# A nanobody against endo alpha-1,4 polygalactosaminidase

A tyrosine flanked by two acidic residues marks this site on an endo alpha-1,4 polygalactosaminidase from Actinomycetes. All structures here are computed, and every effect on binding is inferred from how a modelled interface is rated, with nothing measured.

Target: MRVGRSAVEADNPDSYTRSGGRLTESQALAFATLLTARAHRSGLAIGQKNGADLAAAGKRTVGFDFAVVEECQVYDECAAYTDVYGRQVYEIEYTDNGRSAYAEACAAQGRSISVTLRDRDVVPRGAAGYVNRHC

Starting nanobody: QVQLVESGGGLVRPGGSLRLSCAASGSVSRIIATGWYRQAPGKQRELVARITKSGKIAYADSVKGRFTISRDNAKNAVYLQMNSLKPEDTAVYYCNAIDSGWDRYSYWGQGTQVTVSS

Co-folded model of the target and the binder:
């Protein structure tokens, strides 16, 4: 494995499936596979964003190296990612879901994966409402 | 695709009750959460209640103790029992379902009017 990998995130590779249902899951996976192949040729790690029910295909077929997941504690999806990606899951929780969601996430998986709490609007550091904590 | 059909809205006096129903059809196996939002004229749409696939429930503070969300998995239906209704509960109520896809897509019903007036 090469040292010095940086990372990118594939966002919404399946968004076109809502345009009338004419495109297939296999076409979305094929496109994502082209992205992972290009990233890996450049020495980059590449991860999926969300997509719990596609995590197994994402790792095995597409070749994603990690997962960035929003609100998996709120939706009870965190295990769907960690069963596939192990410790290479980066969990984001948001303040508007209440304090207990983040605390529960930290207790449940904070020792094994990255758990970050952000404000919903993801404002820049220094702006009113900025929150960025992790456990 | 997922289709959501709401029913049960109407006109009711303060202190009264209504029960909203939302029937989901189509590709429902990917839905991870279903819930209710409402929008009063000139206001932003706000969460009222949500139930996740695992059964976790969230309520807006303004409705806690008065509203109850429940689910019938066999019918792919979600219900909102609204008790002790107040004029400020007047709004269009929308059923919402959240997809487990990579974009976490939201499906919305057409809405049902709830009017609380004396």
């Amino acid at each position: 494995m090469r040292v010095g990998r940086s990372a990118v995130e594939a966002d919404n590779p399946d968004s076109y499936t809502r345009s009338g249902g004419r495109l297939t899951e296999s076409q979305a996976l094929a496109f994502a596979t082209l992205l992972t192949a290009r990233a890996h040729r450049s020495g980059l790690a590449i991860g999926q964003k969300n997509g719990a029910d596609l995590a197994a295909a994402g790792k095995r077929t597409v070749g994603f190296d990690f997962a960035v997941v929003e609100e998996c504690q709120v939706y009870d999806e965190c295990a769907a990612y960690t069963d596939v990606y192990g410790r290479q899951v980066y969990e984001i929780e948001y303040t508007d879901n209440g304090r207990s969601a983040y605390a529960e996430a930290c207790a449940a998986q904070g020792r094994s994966i990255s758990v970050t709490l952000r404000d919903r609007d993801v404002v820049p550091r220094g702006a009113a409402g900025y929150v960025n904590r992790h456990c | 695709q997922v289709q959501l059909v709401e029913s049960g809205g109407g006109l009711v006096r303060p202190g009264g009750s209504l029960r909203l129903s939302c029937a989901a059809s189509g590709s429902v196996s990917r839905i991870i959460a279903t819930g209710w939002y409402r929008q009063a004229p000139g206001k932003q749409r706000e969460l009222v209640a949500r139930i996740t696939k695992s059964g976790k429930i969230a309520y807006a503070d303004s409705v806690k103790g008065r509203f109850t969300i429940s689910r019938d998995n066999a019918k792919n239906a979600v219900y909102l029992q609204m008790n002790s209704l107040k004029p400020e509960d007047t709004a269009v109520y929308y059923c919402n379902a959240i997809d487990s896809g990579w974009d976490r897509y939201s499906y919305w019903g057409q809405g049902t009017q709830v009017t609380v007036s004396s």

Numbering runs sequentially along each chain, without an antibody scheme. The tyrosine is target Tyr75, initially surrounded by the nanobody's Ile32, Ala33, Thr52, Ile98 and Arg104. Each round alters the parent, meaning the best nanobody so far.

## Round 1: Arg50Val/Ser100Glu/Asp103Tyr

What follows from rearranging charges in CDR2 and CDR3?

Prediction: This is expected to reduce affinity, and no reliable pose emerges. In the parent, Ser100 hydrogen-bonds to target Asp53 and Asp103 pairs with target Arg18. Glu100 might repel the first partner, while Tyr103 cannot form a salt bridge with the second.

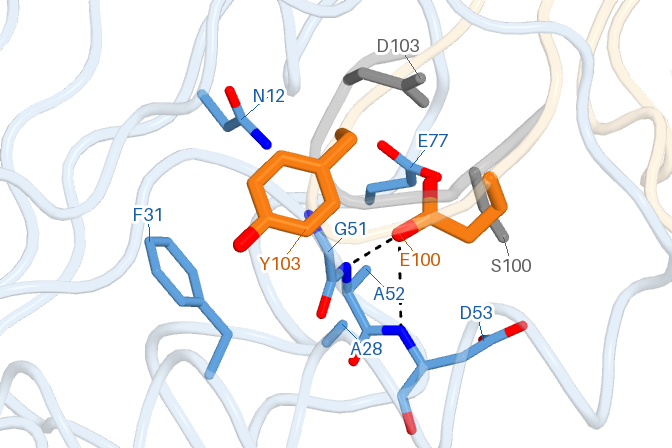
Asp103Tyr and Ser100Glu near target Asn12 and Asp53, with old side chains gray, new ones orange and target residues blue. Throughout, dashed lines are the polar contacts of just the one model drawn; the text follows the consensus of the predictions, so the two can differ.

## Round 2: Ile98Met/Trp102Phe/Tyr105Ile

How does CDR3 respond to different hydrophobic shapes?

Prediction: The trio is expected to enhance affinity and is carried forward. Phe102 keeps tryptophan's contacts with target Pro13, Leu29, Gly51 and Leu54, loses others and adds Gln48 and Asn50; the smaller ring may fit better. Met98 still meets target Tyr75, while position 105 moves from target Arg18 to Arg22.

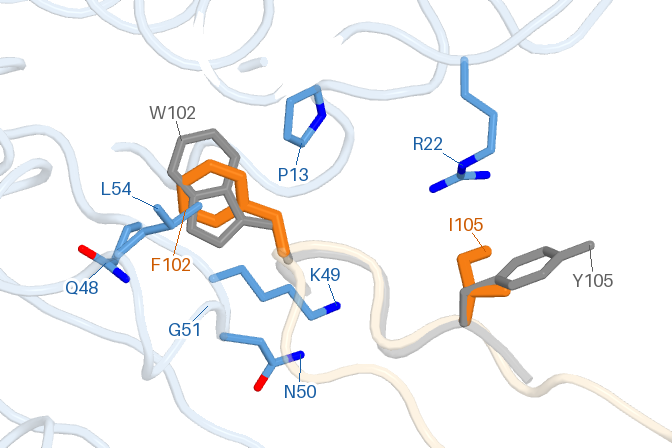
Trp102Phe and Tyr105Ile with target Pro13, Arg22, Gln48 and Leu54.

## Round 3: Ser54Thr/Asp99Ala

What do an added methyl and a removed carboxylate do?

Prediction: They are expected to enhance affinity, giving a new parent. Thr54 preserves serine's hydrogen bond to target Asp76, and Gly101 gains a backbone bond with target Gly51. Position 99 has no lasting contact either way, though shedding negative charge may suit this acidic surface.

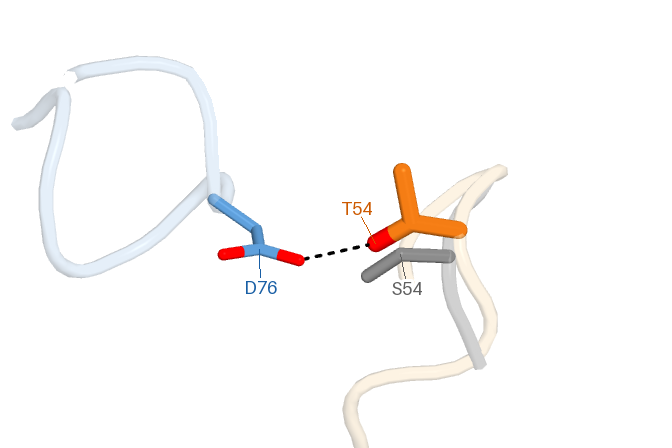
Ser54Thr beside target Asp76.

## Round 4: Ala33Gly/Lys53Arg

What if CDR1 loses a methyl and CDR2 swaps bases?

Prediction: We keep both, as the pair is expected to enhance affinity. Lys53 had no stable partner, but Arg53 forms salt bridges with target Asp53 and Glu77, plausibly through its broader charged group. Gly33 largely gives up alanine's contact with target Tyr75.

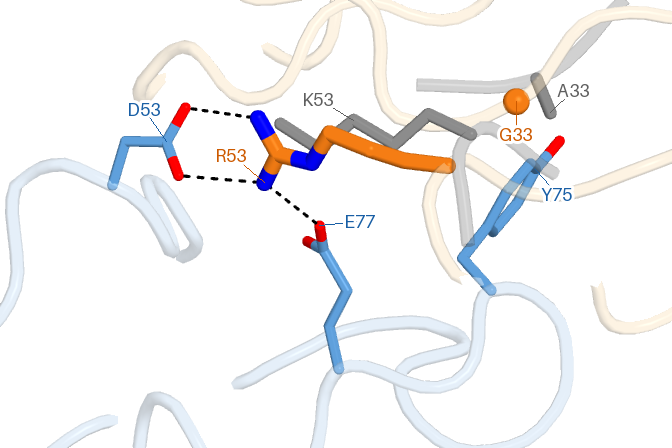
Lys53Arg and Ala33Gly with target Asp53, Tyr75 and Glu77.

## Round 5: Thr54Val/Phe102Tyr

What happens when one position loses a hydroxyl and another gains one?

Prediction: These substitutions are expected to reduce affinity sharply. Val54 touches target Asp76 but cannot hydrogen-bond to it. Tyr102 bonds to the backbone of target Leu54 and loses contact with Leu29. Either the missing bond or a hydroxyl in a greasy patch could be costly.

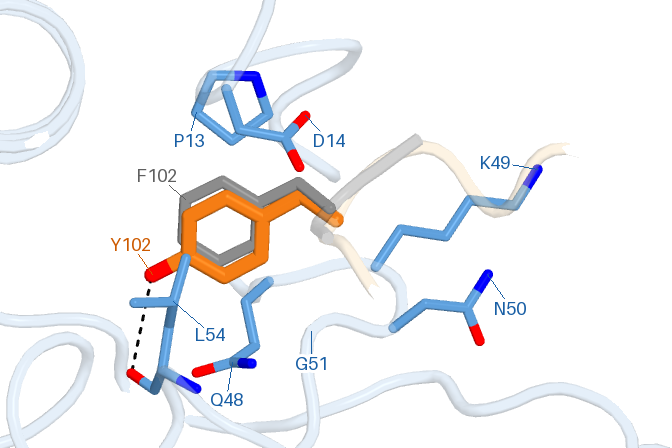
Phe102Tyr among target Pro13, Asp14, Gln48 and Leu54.

## Round 6: Ser100Ile/Phe102Ile

How do two isoleucines fare in CDR3?

Prediction: They are expected to reduce affinity. The pose moves, and Ile100 rests on target Ala52 without serine's bonds to Gly51, Ala52 and Asp53. Ile102 keeps none of the ring's contacts, suggesting that hydrophobicity alone is insufficient.

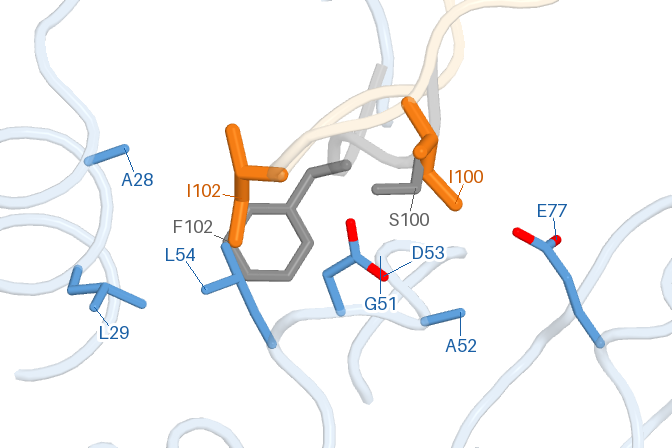
Phe102Ile and Ser100Ile near target Leu29, Ala52, Asp53 and Leu54.

## Round 7: Lys56Arg/Asp103Ser

What comes of another arginine and one fewer acid?

Prediction: The combination is expected to reduce affinity. Arg56 trades lysine's bond to the target Gln73 backbone for a salt bridge with Asp76. Ser103 escapes the like charge of target Asp14 but loses aspartate's bridge to Arg22. Two nanobody bridges to target Asp53 also disappear, possibly adding to the cost.

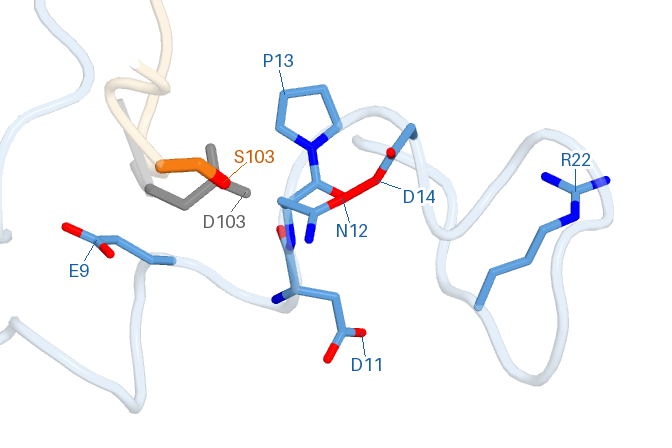
Asp103Ser near target Asn12, Asp14 and Arg22.

## Round 8: Gly33Trp/Thr52Tyr/Ile105Asp

What do two aromatics and an acid bring?

Prediction: They are expected to reduce affinity greatly, leaving no dependable pose. The parent's Gly33 and Thr52 lie beside target Tyr75, so crowding is plausible. Ile105's packing on target Arg22 may also suffer.

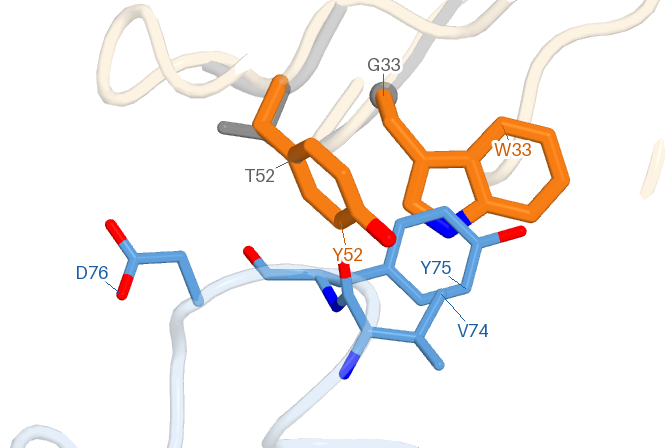
Thr52Tyr and Gly33Trp, laid onto the parent's pose, with target Val74, Tyr75 and Asp76.

## Round 9: Ser29His/Ile32Tyr/Asp103Tyr

How do three new rings across CDR1 and CDR3 behave?

Prediction: This set is expected to reduce affinity markedly. Tyr32 gains hydrogen bonds to target Asp53 but abandons isoleucine's contact with Tyr75, while the nanobody's Ser100 loses its own bond to Asp53. Tyr103 forfeits the bridge to target Arg22, and His29 finds no partner. The new bonds apparently cannot compensate.

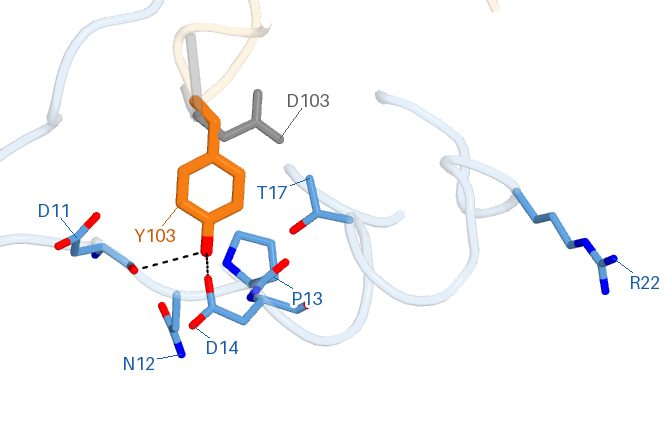
Asp103Tyr near target Asn12, Asp14 and Arg22.

## Round 10: Ile32Phe/Arg53Ile/Phe102Leu

What results from a hydrophobic substitution in each loop?

Prediction: Together they are expected to reduce affinity substantially. Phe32 retains isoleucine's partners, but Ile53 loses both salt bridges. In a shifted pose, Leu102 keeps target Leu29 and Leu54 while losing Gln48 and Gly51. Either loss could matter.

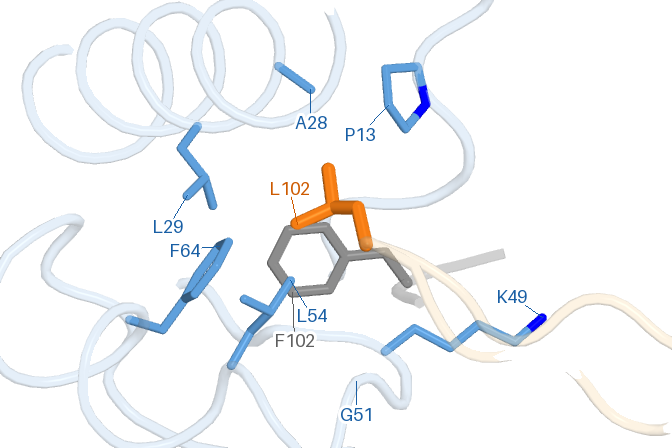
Phe102Leu near target Ala28, Leu29 and Leu54.

## Round 11: Thr34Ile/Thr52Val/Ala58Gly

What if two threonines turn nonpolar and an alanine shrinks?

Prediction: This is expected to enhance affinity and becomes the parent. Val52 packs against target Tyr75 as threonine did, perhaps suiting the ring better. Positions 34 and 58 make no lasting contact. Framework Tyr37 and Leu47 gain hydrogen bonds to target Asn97 and Asp96, respectively, though similar bonds appeared in weaker variants.

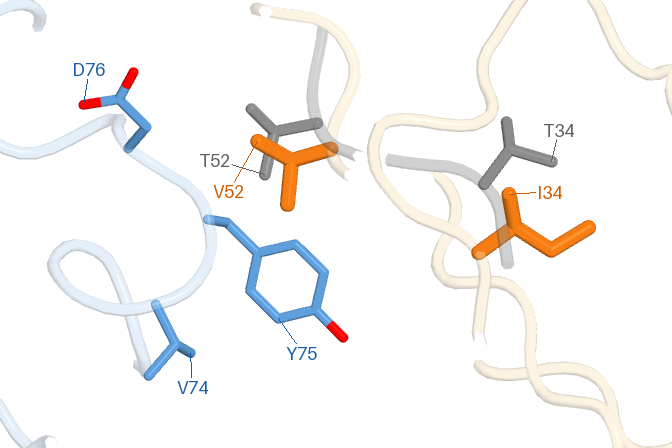
Thr52Val and Thr34Ile with target Val74, Tyr75 and Asp76.

## Round 12: Thr54Ser/Met98Lys

How do a returning serine and a new lysine compare?

Prediction: Affinity is expected to stay about level, so the parent stands. Ser54 keeps the bond to target Asp76. Lys98 preserves packing on target Tyr75 and adds a bridge to Glu71, perhaps offset by nearby Arg120.

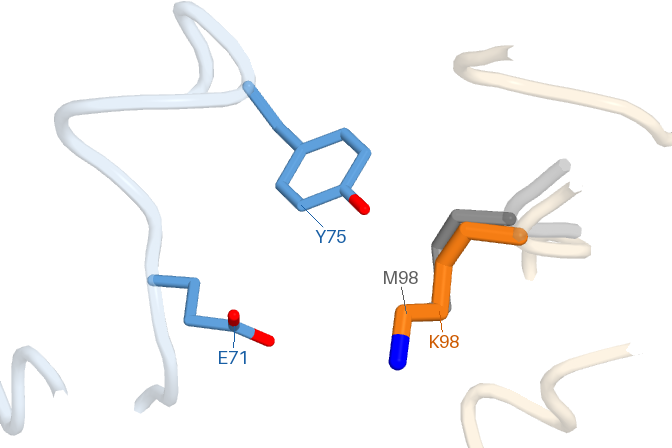
Met98Lys with target Glu71 and Tyr75.

## Round 13: Lys56Asn/Gly101Gln

What do two amide side chains change?

Prediction: Little change in affinity is expected, and neither is kept. Asn56 hydrogen-bonds to target Asp76 instead of Gln73. Gln101 retains glycine's bond to target Gly51, which uses only backbone atoms.

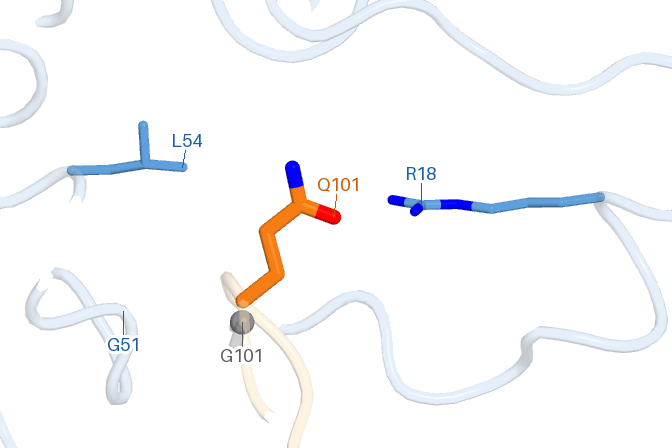
Gly101Gln near target Arg18, Gly51 and Leu54.

## Round 14: Val28Thr/Gly58Ala/Arg104Gly

What happens when two small swaps accompany an arginine's removal?

Prediction: The result is expected to reduce affinity. Arg104 lay against target Asn50, Glu70 and Glu71, forming a salt bridge with the last; glycine only grazes Asn50. Positions 28 and 58 stay out of contact, although reverting 58 could act indirectly.

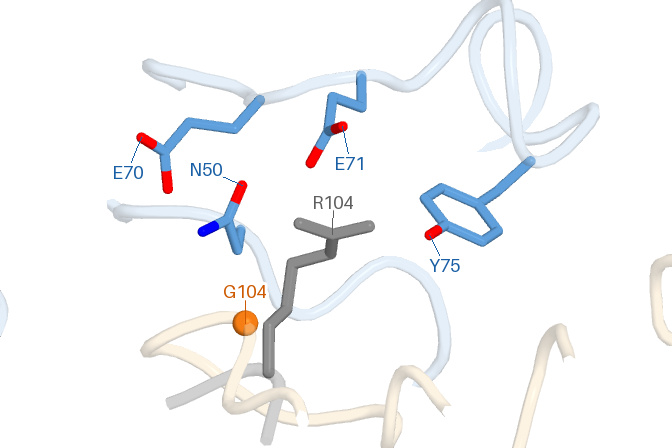
Arg104Gly near target Asn50, Glu70 and Glu71.

## Round 15: Val52Phe/Phe102Tyr

How does enlarging a side chain in both CDR2 and CDR3 play out?

Prediction: It is expected to reduce affinity severely, with no credible pose. Phe52 may crowd target Tyr75, where valine fitted, and Tyr102 again brings a hydroxyl toward target Leu54. Their separate effects remain unknown.

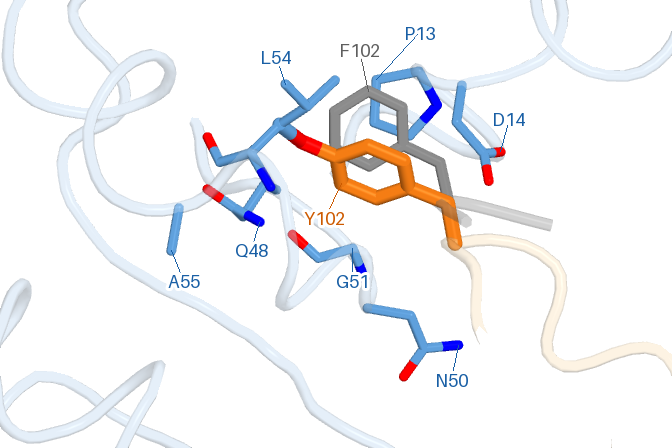
Phe102Tyr with target Pro13, Gln48, Gly51 and Leu54.

## Round 16: Met98Lys/Arg104Asn/Ser106Ala

What if a positive charge moves along CDR3 and a serine is trimmed?

Prediction: Affinity is expected to hold roughly steady, and the parent remains. Asn104 keeps target Asn50 but loses the bridge to Glu71, which Lys98 now supplies. Position 106 stays uninvolved.

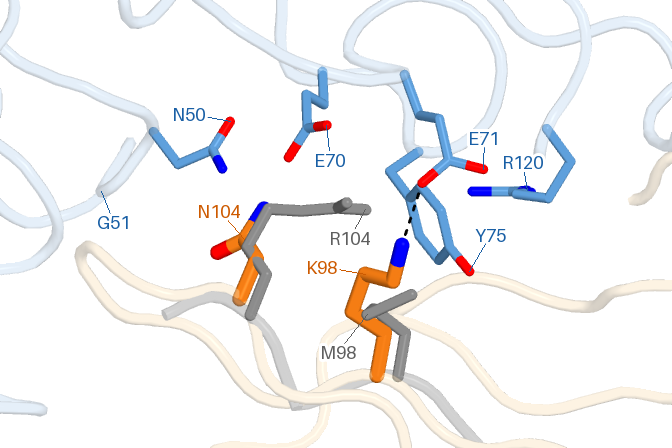
Arg104Asn and Met98Lys near target Asn50, Glu71 and Tyr75.

## Round 17: Gly101His/Arg104His

What do two histidines do in CDR3?

Prediction: No appreciable change in affinity is expected, so the parent stays. The pose shifts, and the backbone bond to target Gly51 passes from position 101 to Phe102. His104 touches target Asn50 without bridging to Glu71, suggesting that this bridge is dispensable.

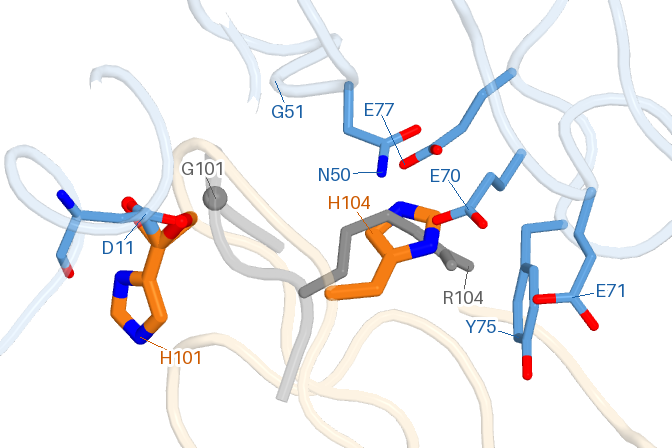
Arg104His and Gly101His near target Asn50, Gly51 and Glu71.

## What the target wants

The best design comes from round 11 and combines the substitutions of rounds 2, 3, 4 and 11. Its interface is confidently modelled, and its predicted affinity is far above the starting design's.

Final nanobody: QVQLVESGGGLVRPGGSLRLSCAASGSVSRIIGIGWYRQAPGKQRELVARIVRTGKIGYADSVKGRFTISRDNAKNAVYLQMNSLKPEDTAVYYCNAMASGFDRISYWGQGTQVTVSS

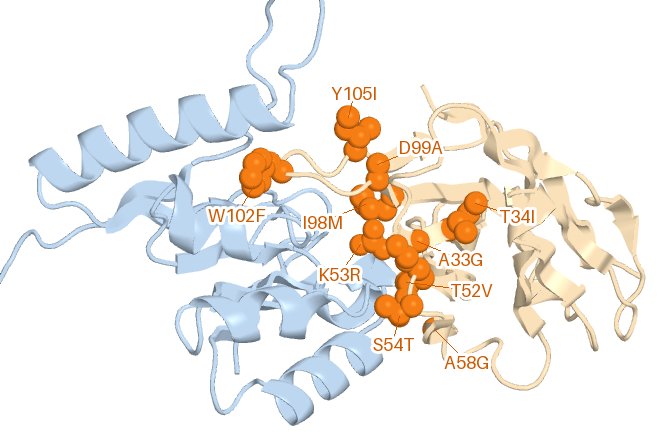
The final complex, with the target pale blue, the nanobody pale orange and side chains differing from the start as orange spheres.

Because substitutions always came in groups, individual preferences are inferences. Around target Tyr75, the predictions favor nonaromatic packing from Ile32, Val52 and Met98, with Arg50 adding a hydrogen bond and Gly33 staying small. The neighbouring acids suit Arg53, which bridges target Asp53 and Glu77, and threonine or serine at 54, which bonds to target Asp76.

In CDR3, the predictions favor Phe102 against target Pro13, Leu29 and Leu54, with Ser100, Asp103 and Ile105 retained. Position 104 accepts several side chains that reach target Asn50, and positions 56, 98 and 101 allow some variation. The predictions argue against aromatics at 32, 33 or 52, tyrosine or aliphatic residues at 102, glycine at 104, and stripping the polar groups from 53 or 54.